Client: The target is a UPF0033 domain-containing protein from Pseudomonadota.

Target sequence: MTATTKTHDMSAMKPQITLDLNGMASPGPLPSLRRTLRSLEEGQVMLLVSDYPSMENDLYVWAKQTNNQLLFIDRTRPKGFGFYILKGDRWPVERSVDVIGHPCPTPVLEANKAIAQVKAGQNIKLISDCKASPIEVNSWVKSTGHKLLGMTEDARGVYRYYIKK

Starting minibinder: GSSPSSLAEVLPLLMKLMQHMNSMSKKEIRKLAKKILKKKIGRKFVKQLAKSKSPEARKAARLMKKALA

Modelled complex:
Amino acid sequence: MTATTKTHDMSAMKPQITLDLNGMASPGPLPSLRRTLRSLEEGQVMLLVSDYPSMENDLYVWAKQTNNQLLFIDRTRPKGFGFYILKGDRWPVERSVDVIGHPCPTPVLEANKAIAQVKAGQNIKLISDCKASPIEVNSWVKSTGHKLLGMTEDARGVYRYYIKK
Amino acid sequence: GSSPSSLAEVLPLLMKLMQHMNSMSKKEIRKLAKKILKKKIGRKFVKQLAKSKSPEARKAARLMKKALA
Repeated sequence: MTATTKTHDMSAMKPQITLDLNGMASPGPLPSLRRTLRSLEEGQVMLLVSDYPSMENDLYVWAKQTNNQLLFIDRTRPKGFGFYILKGDRWPVERSVDVIGHPCPTPVLEANKAIAQVKAGQNIKLISDCKASPIEVNSWVKSTGHKLLGMTEDARGVYRYYIKK
Repeated sequence: GSSPSSLAEVLPLLMKLMQHMNSMSKKEIRKLAKKILKKKIGRKFVKQLAKSKSPEARKAARLMKKALA
């Protein structure tokens, strides 16, 4: 129960701006999305409403390539989907650790190596798709005294943890 | 199953192994491996490390398995 509340925390997903582009023809909504994101600050969320074909996959790929996050897809709308997009990171990141495709416990082991290489007060970002990683990250920060500032889970179950040394 | 206390016990030991395995003696590796593999979660972790894309992770798994052979 608690794991699903992180992706549905309404205060954390409250959009700064809504862009309703239902009915848009070629070339689709990505150019408008890019322009709108320039007006946002890091960590702010926007809502894109769109019925454009293949939008979910295109948006997810684009977000990954541009260091943005497709947090949640509202599929309950009468027309199109609502895509909640987080710009960048909510905390400054000194070092990013991408361990997608690595099974637990590897994500935490790699995070431990990376955080040894930053200074006190600096943050690392750990990116993992291992479903057990929330439990392991919490155990790791508790045992080492690092601070878990927050985490996100994107629309495809990829976790991002922000850990302060 | 696995318990939070088993994870809290095993994970620091595994981190110590990963961090220092290239400078540890065979005896030290064996001592650490015994503690890790005594727990069910530790045996699960070693199995997962053996399948890892990380060469370092696979080496740790091999060293732990050899230490108890």

Consultant: All the structures and binding outcomes we discuss are computed predictions, not measurements.

Client: What happens with S to N at position 2, S to A at position 6 and K to R at position 44 of the binder?

Consultant: None of the original residues keeps steady contact with the target, and the mutant is predicted to be harmless. Binder N2 grazes target A132, while binder Q48 stops packing against target P103. The mutated sites seem too peripheral to matter much, and the starting design remains the template.

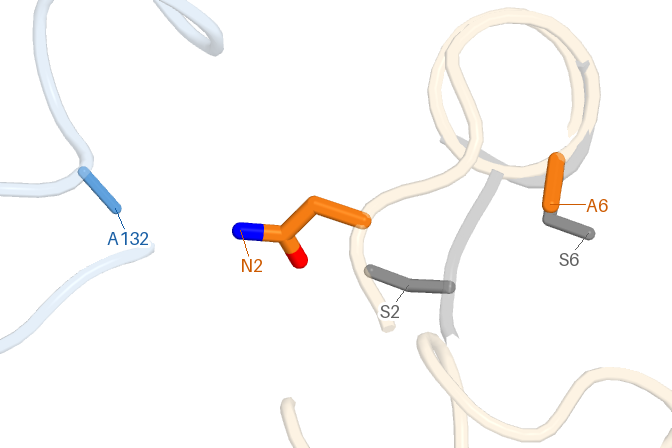
S to N at position 2 and S to A at position 6 near target A132, with old side chains gray, new ones orange and target residues blue. Throughout, dashed lines are the polar contacts of just the one model drawn; some don't hold up in repeat predictions, and the text doesn't count them.

Client: And L to I at position 11, Q to L at position 19 and Q to W at position 48?

Consultant: L11 lightly touches target P105, V108, E136, S139 and W140, Q19 brushes target N112, and Q48 rests on target P103. The mutant comes out far behind in the prediction. It has no reliable pose, so contacts cannot tell us which mutation is responsible.

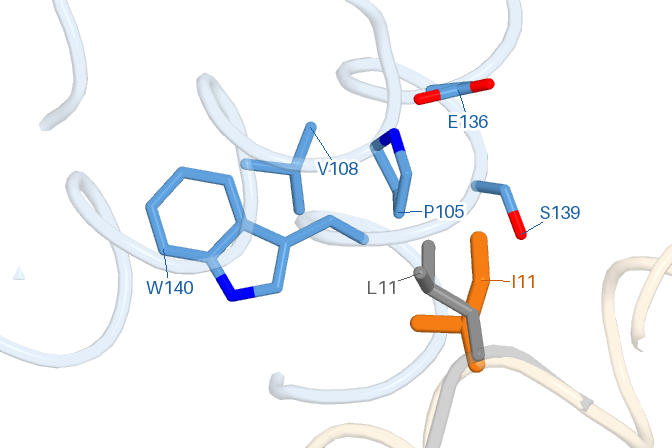
L to I at position 11, overlaid on the template's pose beside target P105, V108 and W140.

Client: How about L to S at position 7, L to F at position 14 and Q to F at position 48?

Consultant: L7 lies against target I135, E136 and S139, L14 against target P105 and L109, and Q48 against target P103. These mutations are predicted to diminish binding sharply, and no clear binding mode emerges. Serine may give up nonpolar contact, while the rings may crowd the interface.

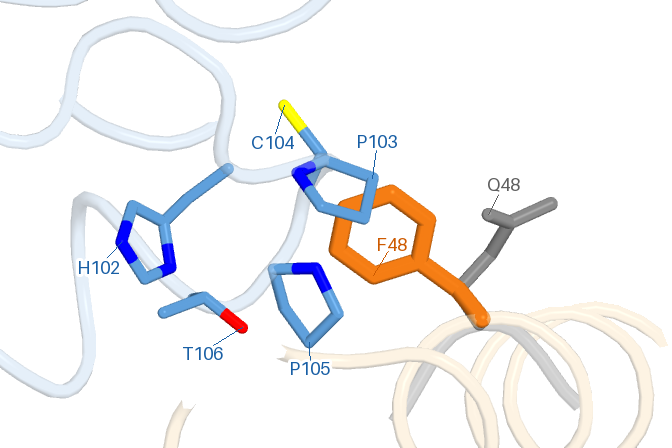
Q to F at position 48, overlaid on the template's pose beside target H102 through T106.

Client: What about F to L at position 45, Q to F at position 48 and E to D at position 56?

Consultant: F45 contacts target P105 and E136, and Q48 target P103. E56 forms a salt bridge with target K113 but sits near the like-charged target E110. The combination is predicted to be very harmful. Its placement is uncertain, though losing the ring at position 45 could leave a gap.

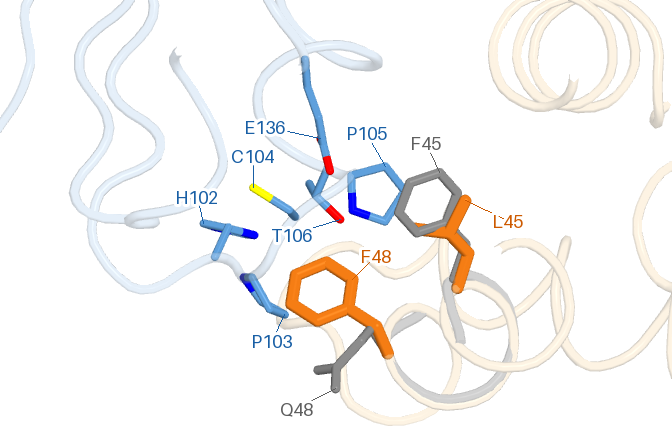
Q to F at position 48 and F to L at position 45, overlaid on the template's pose near target P103, P105 and E136.

Client: Suppose we take A to N at position 8, Q to N at position 19 and Q to W at position 48?

Consultant: A8 and Q19 only skim target S139 and N112, respectively, while Q48 leans on target P103. This mutant comes out well behind in the prediction, without a dependable pose. Tryptophan may be too bulky for that target loop, but its effect is not isolated.

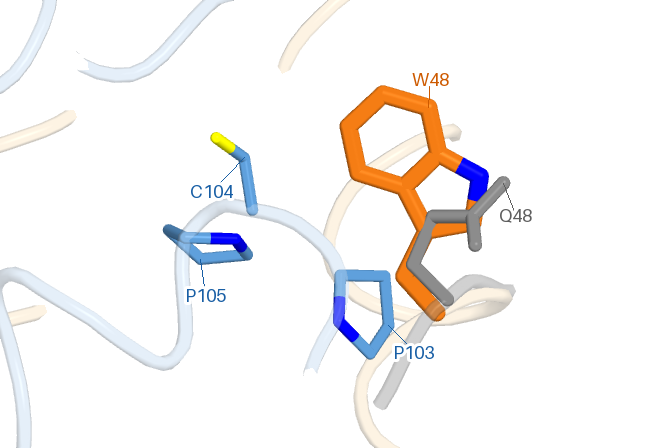
Q to W at position 48, with target P103, C104 and P105.

Client: What follows from E to V at position 9, P to Q at position 12 and E to D at position 56?

Consultant: E9 and P12 have no lasting target contact, and E56 pairs with target K113 close to target E110. The mutant is predicted to boost binding greatly and becomes the template. D56 keeps the salt bridge without the close approach to E110, and Q12 grazes target S143. Hydrogen bonds appear from binder Q48 to the backbone of target C104, binder S52 to target T106, and binder S54 to target E110. The shorter acid may ease repulsion, and removing proline may steady the first helix, but their contributions cannot be separated.

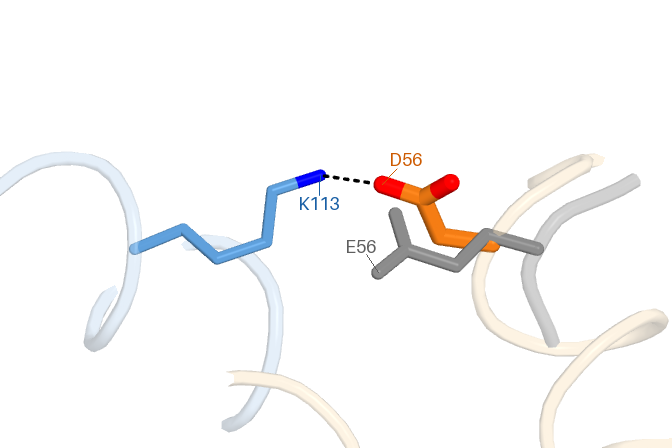
E to D at position 56, with target K113.

Client: On that template, what of Q to M at position 19, L to I at position 32 and K to R at position 44?

Consultant: None of these residues consistently touches the target here. The set is predicted to be strongly harmful. M19 settles against target K113, while binder F45 loses its packing with target E136. Methionine might shift how the binder sits, though the contacts hardly explain so large a drop.

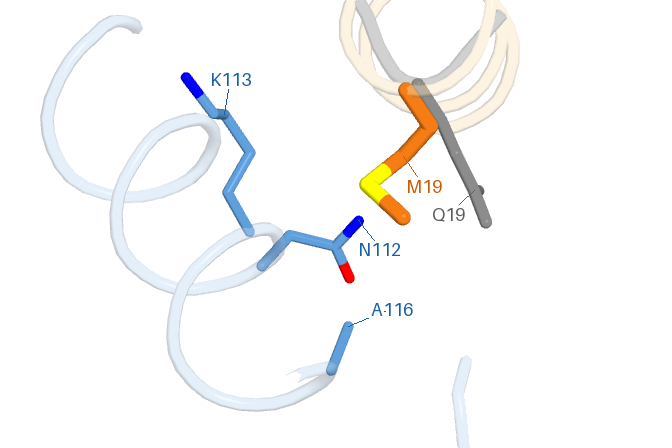
Q to M at position 19, with target N112, K113 and A116.

Client: And Q to M at position 19 with N to D at position 22 and L to A at position 37?

Consultant: All three lack a steady partner on the target. The mutant is predicted to diminish binding severely and cannot be placed with confidence. Contacts offer no explanation, although trimming L37 could weaken the binder's own fold.

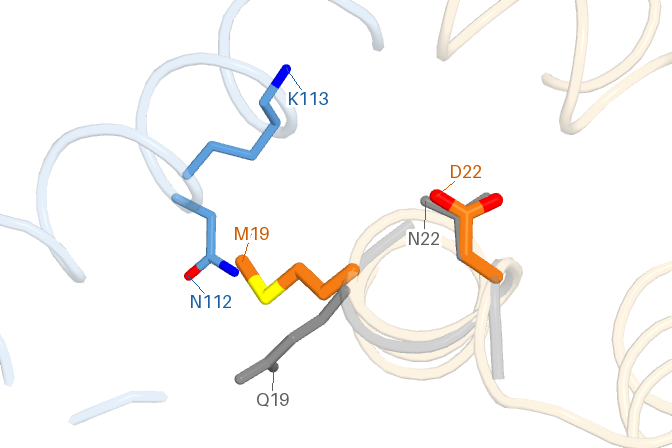
Q to M at position 19 and N to D at position 22, overlaid on the template's pose near target N112 and K113.

Client: How do L to K at position 7, L to F at position 14 and F to L at position 45 fare?

Consultant: L7 meets target I135, E136 and S139, L14 meets target L109, and F45 spans target P105 and E136. The mutant comes out far behind in the prediction, with its position unresolved. Changing charge or shape at these packing sites probably spoils the fit.

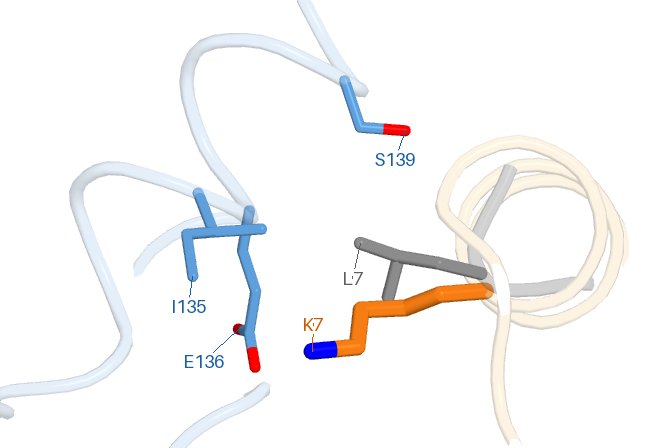
L to K at position 7, overlaid on the template's pose beside target I135, E136 and S139.

Client: What about P to E at position 4, Q to K at position 48 and D to M at position 56?

Consultant: P4 brushes target S139, Q48 contacts target P103 and hydrogen-bonds to target C104, and D56 pairs with target K113. These mutations are predicted to be harmful. The new residues only graze those same partners, and binder L7 loses its packing with target I135. The missing hydrogen bond and salt bridge are likely costs, since methionine has no charge to offer lysine.

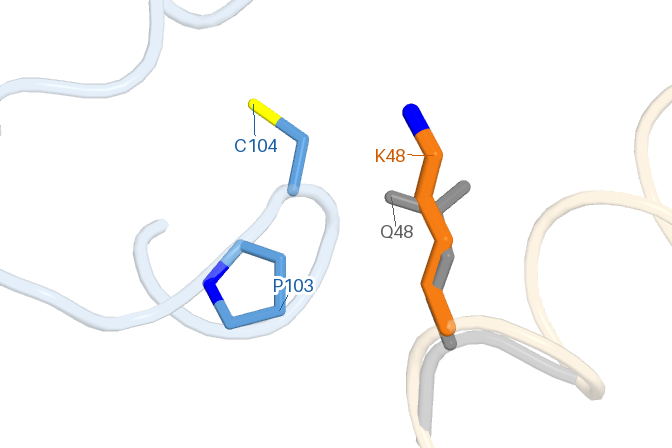
Q to K at position 48, with target P103 and C104.

Client: And M to P at position 15, Q to Y at position 48 and K to S at position 53?

Consultant: M15 rests against target N112 and W140, Q48 engages target P103 and C104, and K53 skims target G101 and H102. The mutant is predicted to diminish binding greatly, leaving no trustworthy pose. Proline lacks the backbone hydrogen that a helix relies on, so it may distort the first helix.

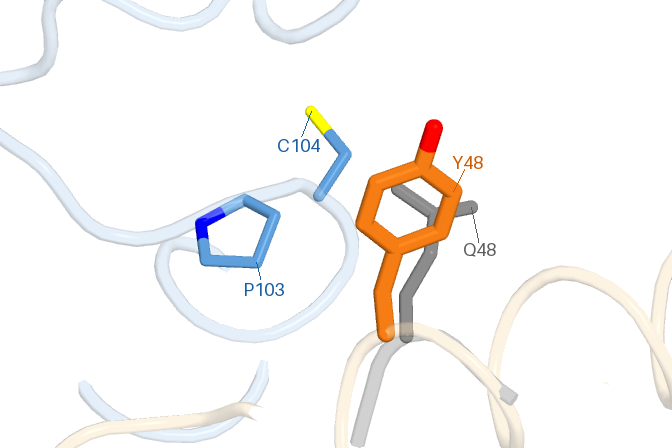
Q to Y at position 48, overlaid on the template's pose beside target P103 and C104.

Client: What comes of L to I at position 7, F to K at position 45 and L to P at position 49?

Consultant: L7 contacts target I135, E136 and S139. F45 and L49 share target P105 and reach target E136 and L109, respectively. The mutations are predicted to be very harmful, and the binding mode is unclear. A charge and a proline could disrupt both the nonpolar face and the shape of the third helix.

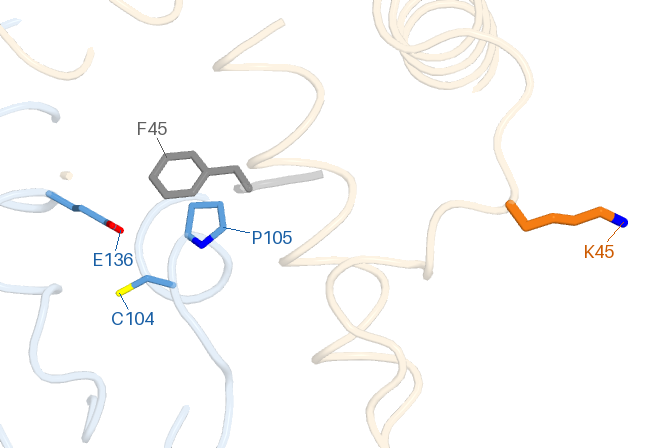
F to K at position 45, overlaid on the template's pose beside target C104, P105 and E136.

Client: How about L to S at position 7, F to R at position 45 and Q to I at position 48?

Consultant: L7 sits on target I135, E136 and S139, F45 on target P105 and E136, and Q48 on target P103 while bonding to target C104. The mutant comes out far behind in the prediction. R45 still contacts P105 and gains a salt bridge with E136, but S7 merely grazes E136, and I48 keeps P103 without the hydrogen bond. Binder M15 gains contact with target L109, while binder S52 loses its bond to target T106. Apparently the new charge pair cannot repay the lost packing and hydrogen bonds.

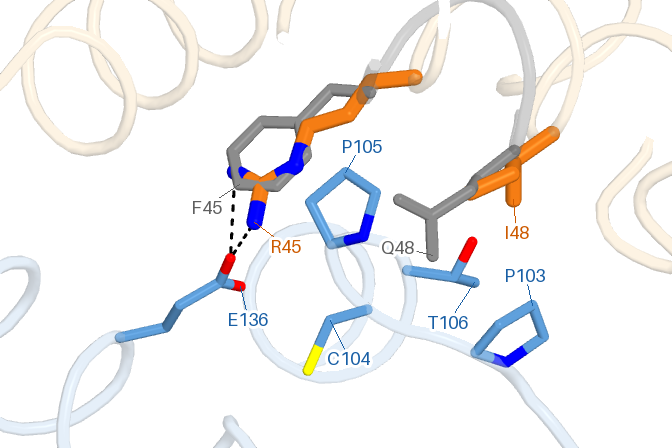
F to R at position 45 and Q to I at position 48, with target P103, C104, P105 and E136.

Client: Suppose we take L to F at position 49, K to D at position 53 and S to D at position 54?

Consultant: L49 presses on target P105 and L109, K53 brushes target G101 and H102, and S54 hydrogen-bonds to target E110. This set is predicted to diminish binding steeply. With no convincing pose, I can only infer that E110 repels the added acids or that phenylalanine fits poorly.

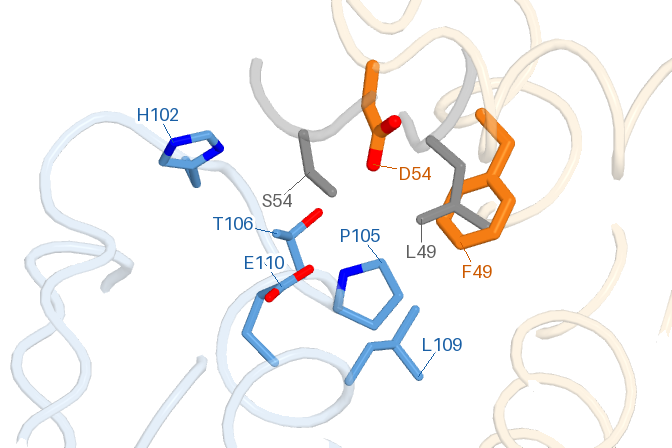
L to F at position 49 and S to D at position 54, with target P105, L109 and E110.

Client: And L to M at position 14, F to V at position 45 and S to T at position 54?

Consultant: L14 touches target L109, F45 covers target P105 and E136, and S54 bonds to target E110. Together the mutations are predicted to be highly harmful, with no settled placement. Methionine stays nonpolar and threonine keeps a hydroxyl, so valine's short reach is a plausible but unproven cause.

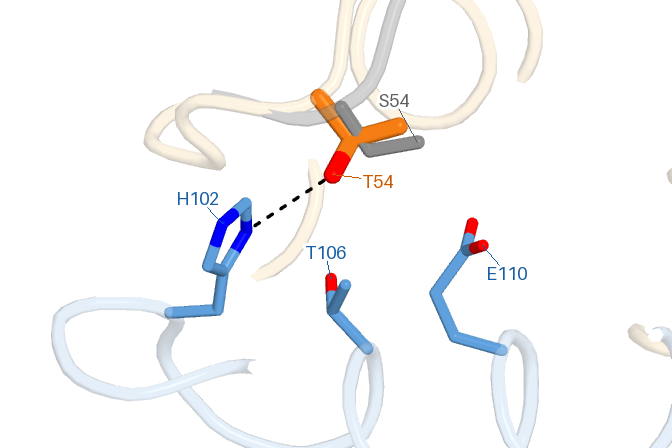
S to T at position 54, with target H102, T106 and E110.

Client: What of Q to S at position 12, F to I at position 45 and Q to Y at position 48?

Consultant: Q12 skims target S143, F45 contacts target P105 and E136, and Q48 holds target P103 and C104. The mutant comes out a long way behind in the prediction, and its pose is doubtful. Isoleucine may not replace a flat ring, and tyrosine probably cannot reproduce glutamine's bond to the target backbone.

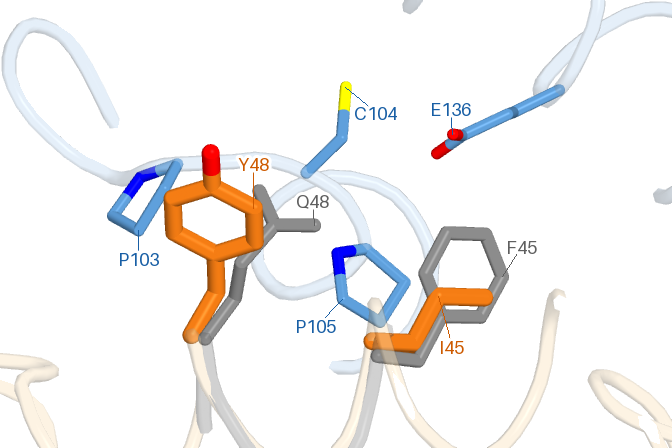
Q to Y at position 48 and F to I at position 45, overlaid on the template's pose near target P103, C104, P105 and E136.

Client: How do A to I at position 8, L to Q at position 11 and F to I at position 45 do?

Consultant: A8 grazes target S139, L11 packs against target V108, and F45 against target P105 and E136. The mutant is predicted to diminish binding heavily and finds no reliable placement. Extra bulk at position 8, polarity at 11 or the missing ring could each contribute.

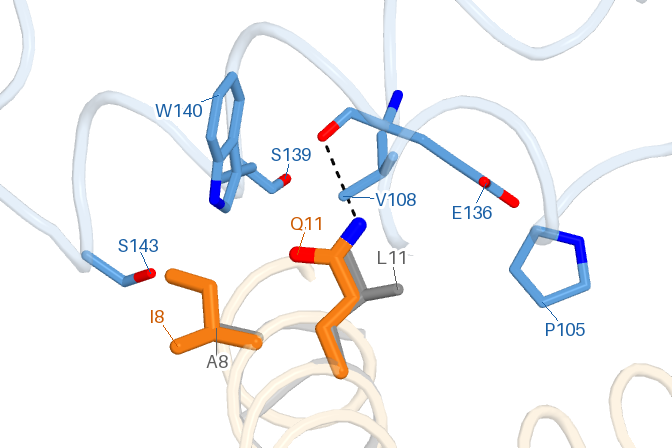
L to Q at position 11 and A to I at position 8, with target V108, S139 and W140.

Client: What about S to E at position 5, K to H at position 39 and K to R at position 66?

Consultant: None has a steady target contact. The mutations are predicted to be helpful, and this mutant becomes the template. The new residues also lack steady partners, though binder F45 now packs against target C104 too. The benefit may be indirect, as the contacts do not reveal its source.

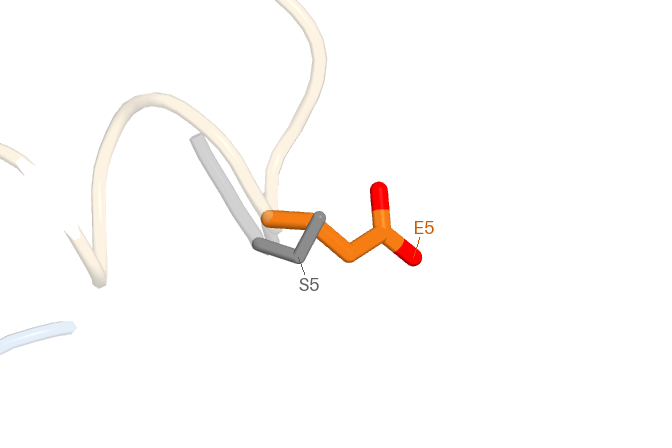
S to E at position 5, with no target residue near enough to show.

Client: And L to Y at position 7, M to H at position 15 and Q to V at position 48?

Consultant: L7 lies on target I135, E136 and S139, and M15 on target N112 and W140. Q48 packs against target P103 and C104, bonding to the latter's backbone. The mutant comes out far behind in the prediction, without a credible pose. Valine's side chain cannot make that bond, and the rings may fit worse than the flexible chains they replace.

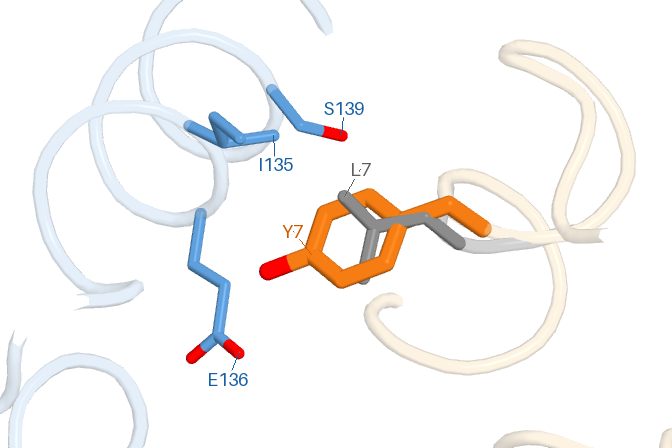
L to Y at position 7, overlaid on the template's pose beside target I135, E136 and S139.

Client: Which design is best overall?

Consultant: The current template, which comes out far ahead of the start in the prediction and has a confidently modelled interface. It carries E to V at position 9, P to Q at position 12 and E to D at position 56, plus S to E at position 5, K to H at position 39 and K to R at position 66.

Final sequence: GSSPESLAVVLQLLMKLMQHMNSMSKKEIRKLAKKILKHKIGRKFVKQLAKSKSPDARKAARLMKRALA

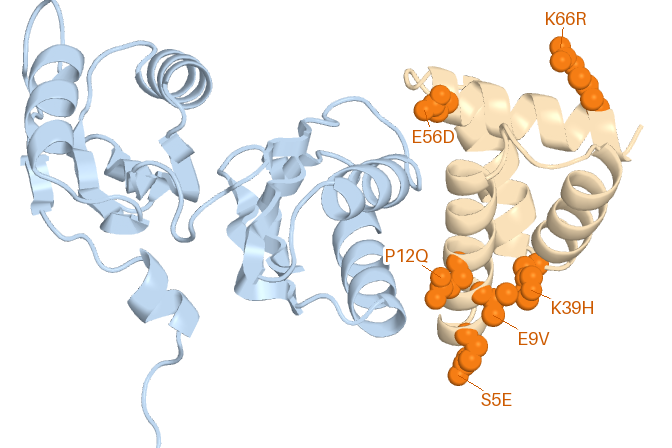
The whole final complex, with the target pale blue, the binder pale orange and side chains that differ from the start as orange spheres.

Client: So what does this target want from a binder?

Consultant: The predictions favor a nonpolar face formed by the binder's first and third helices. Aromatic F45 and aliphatic L49 cover target P105, while binder L14, M18 and L49 meet target L109. Binder L7 and L11 lie against the target helix around E136, and binder M15 reaches target N112 and W140.

Around that face, they favor well-placed polar side chains on the binder: Q48 for the backbone of target C104, small S52 and S54 for target T106 and E110, and short, acidic D56 for target K113. Binder Q12 adds packing with target S143, and binder K53 with target G101 and H102.

They disfavor replacing binder L7, F45 or Q48, putting proline within the contact helices, and probably crowding target E110 with acids. Because the mutations come in groups, each of these single-position preferences remains an inference.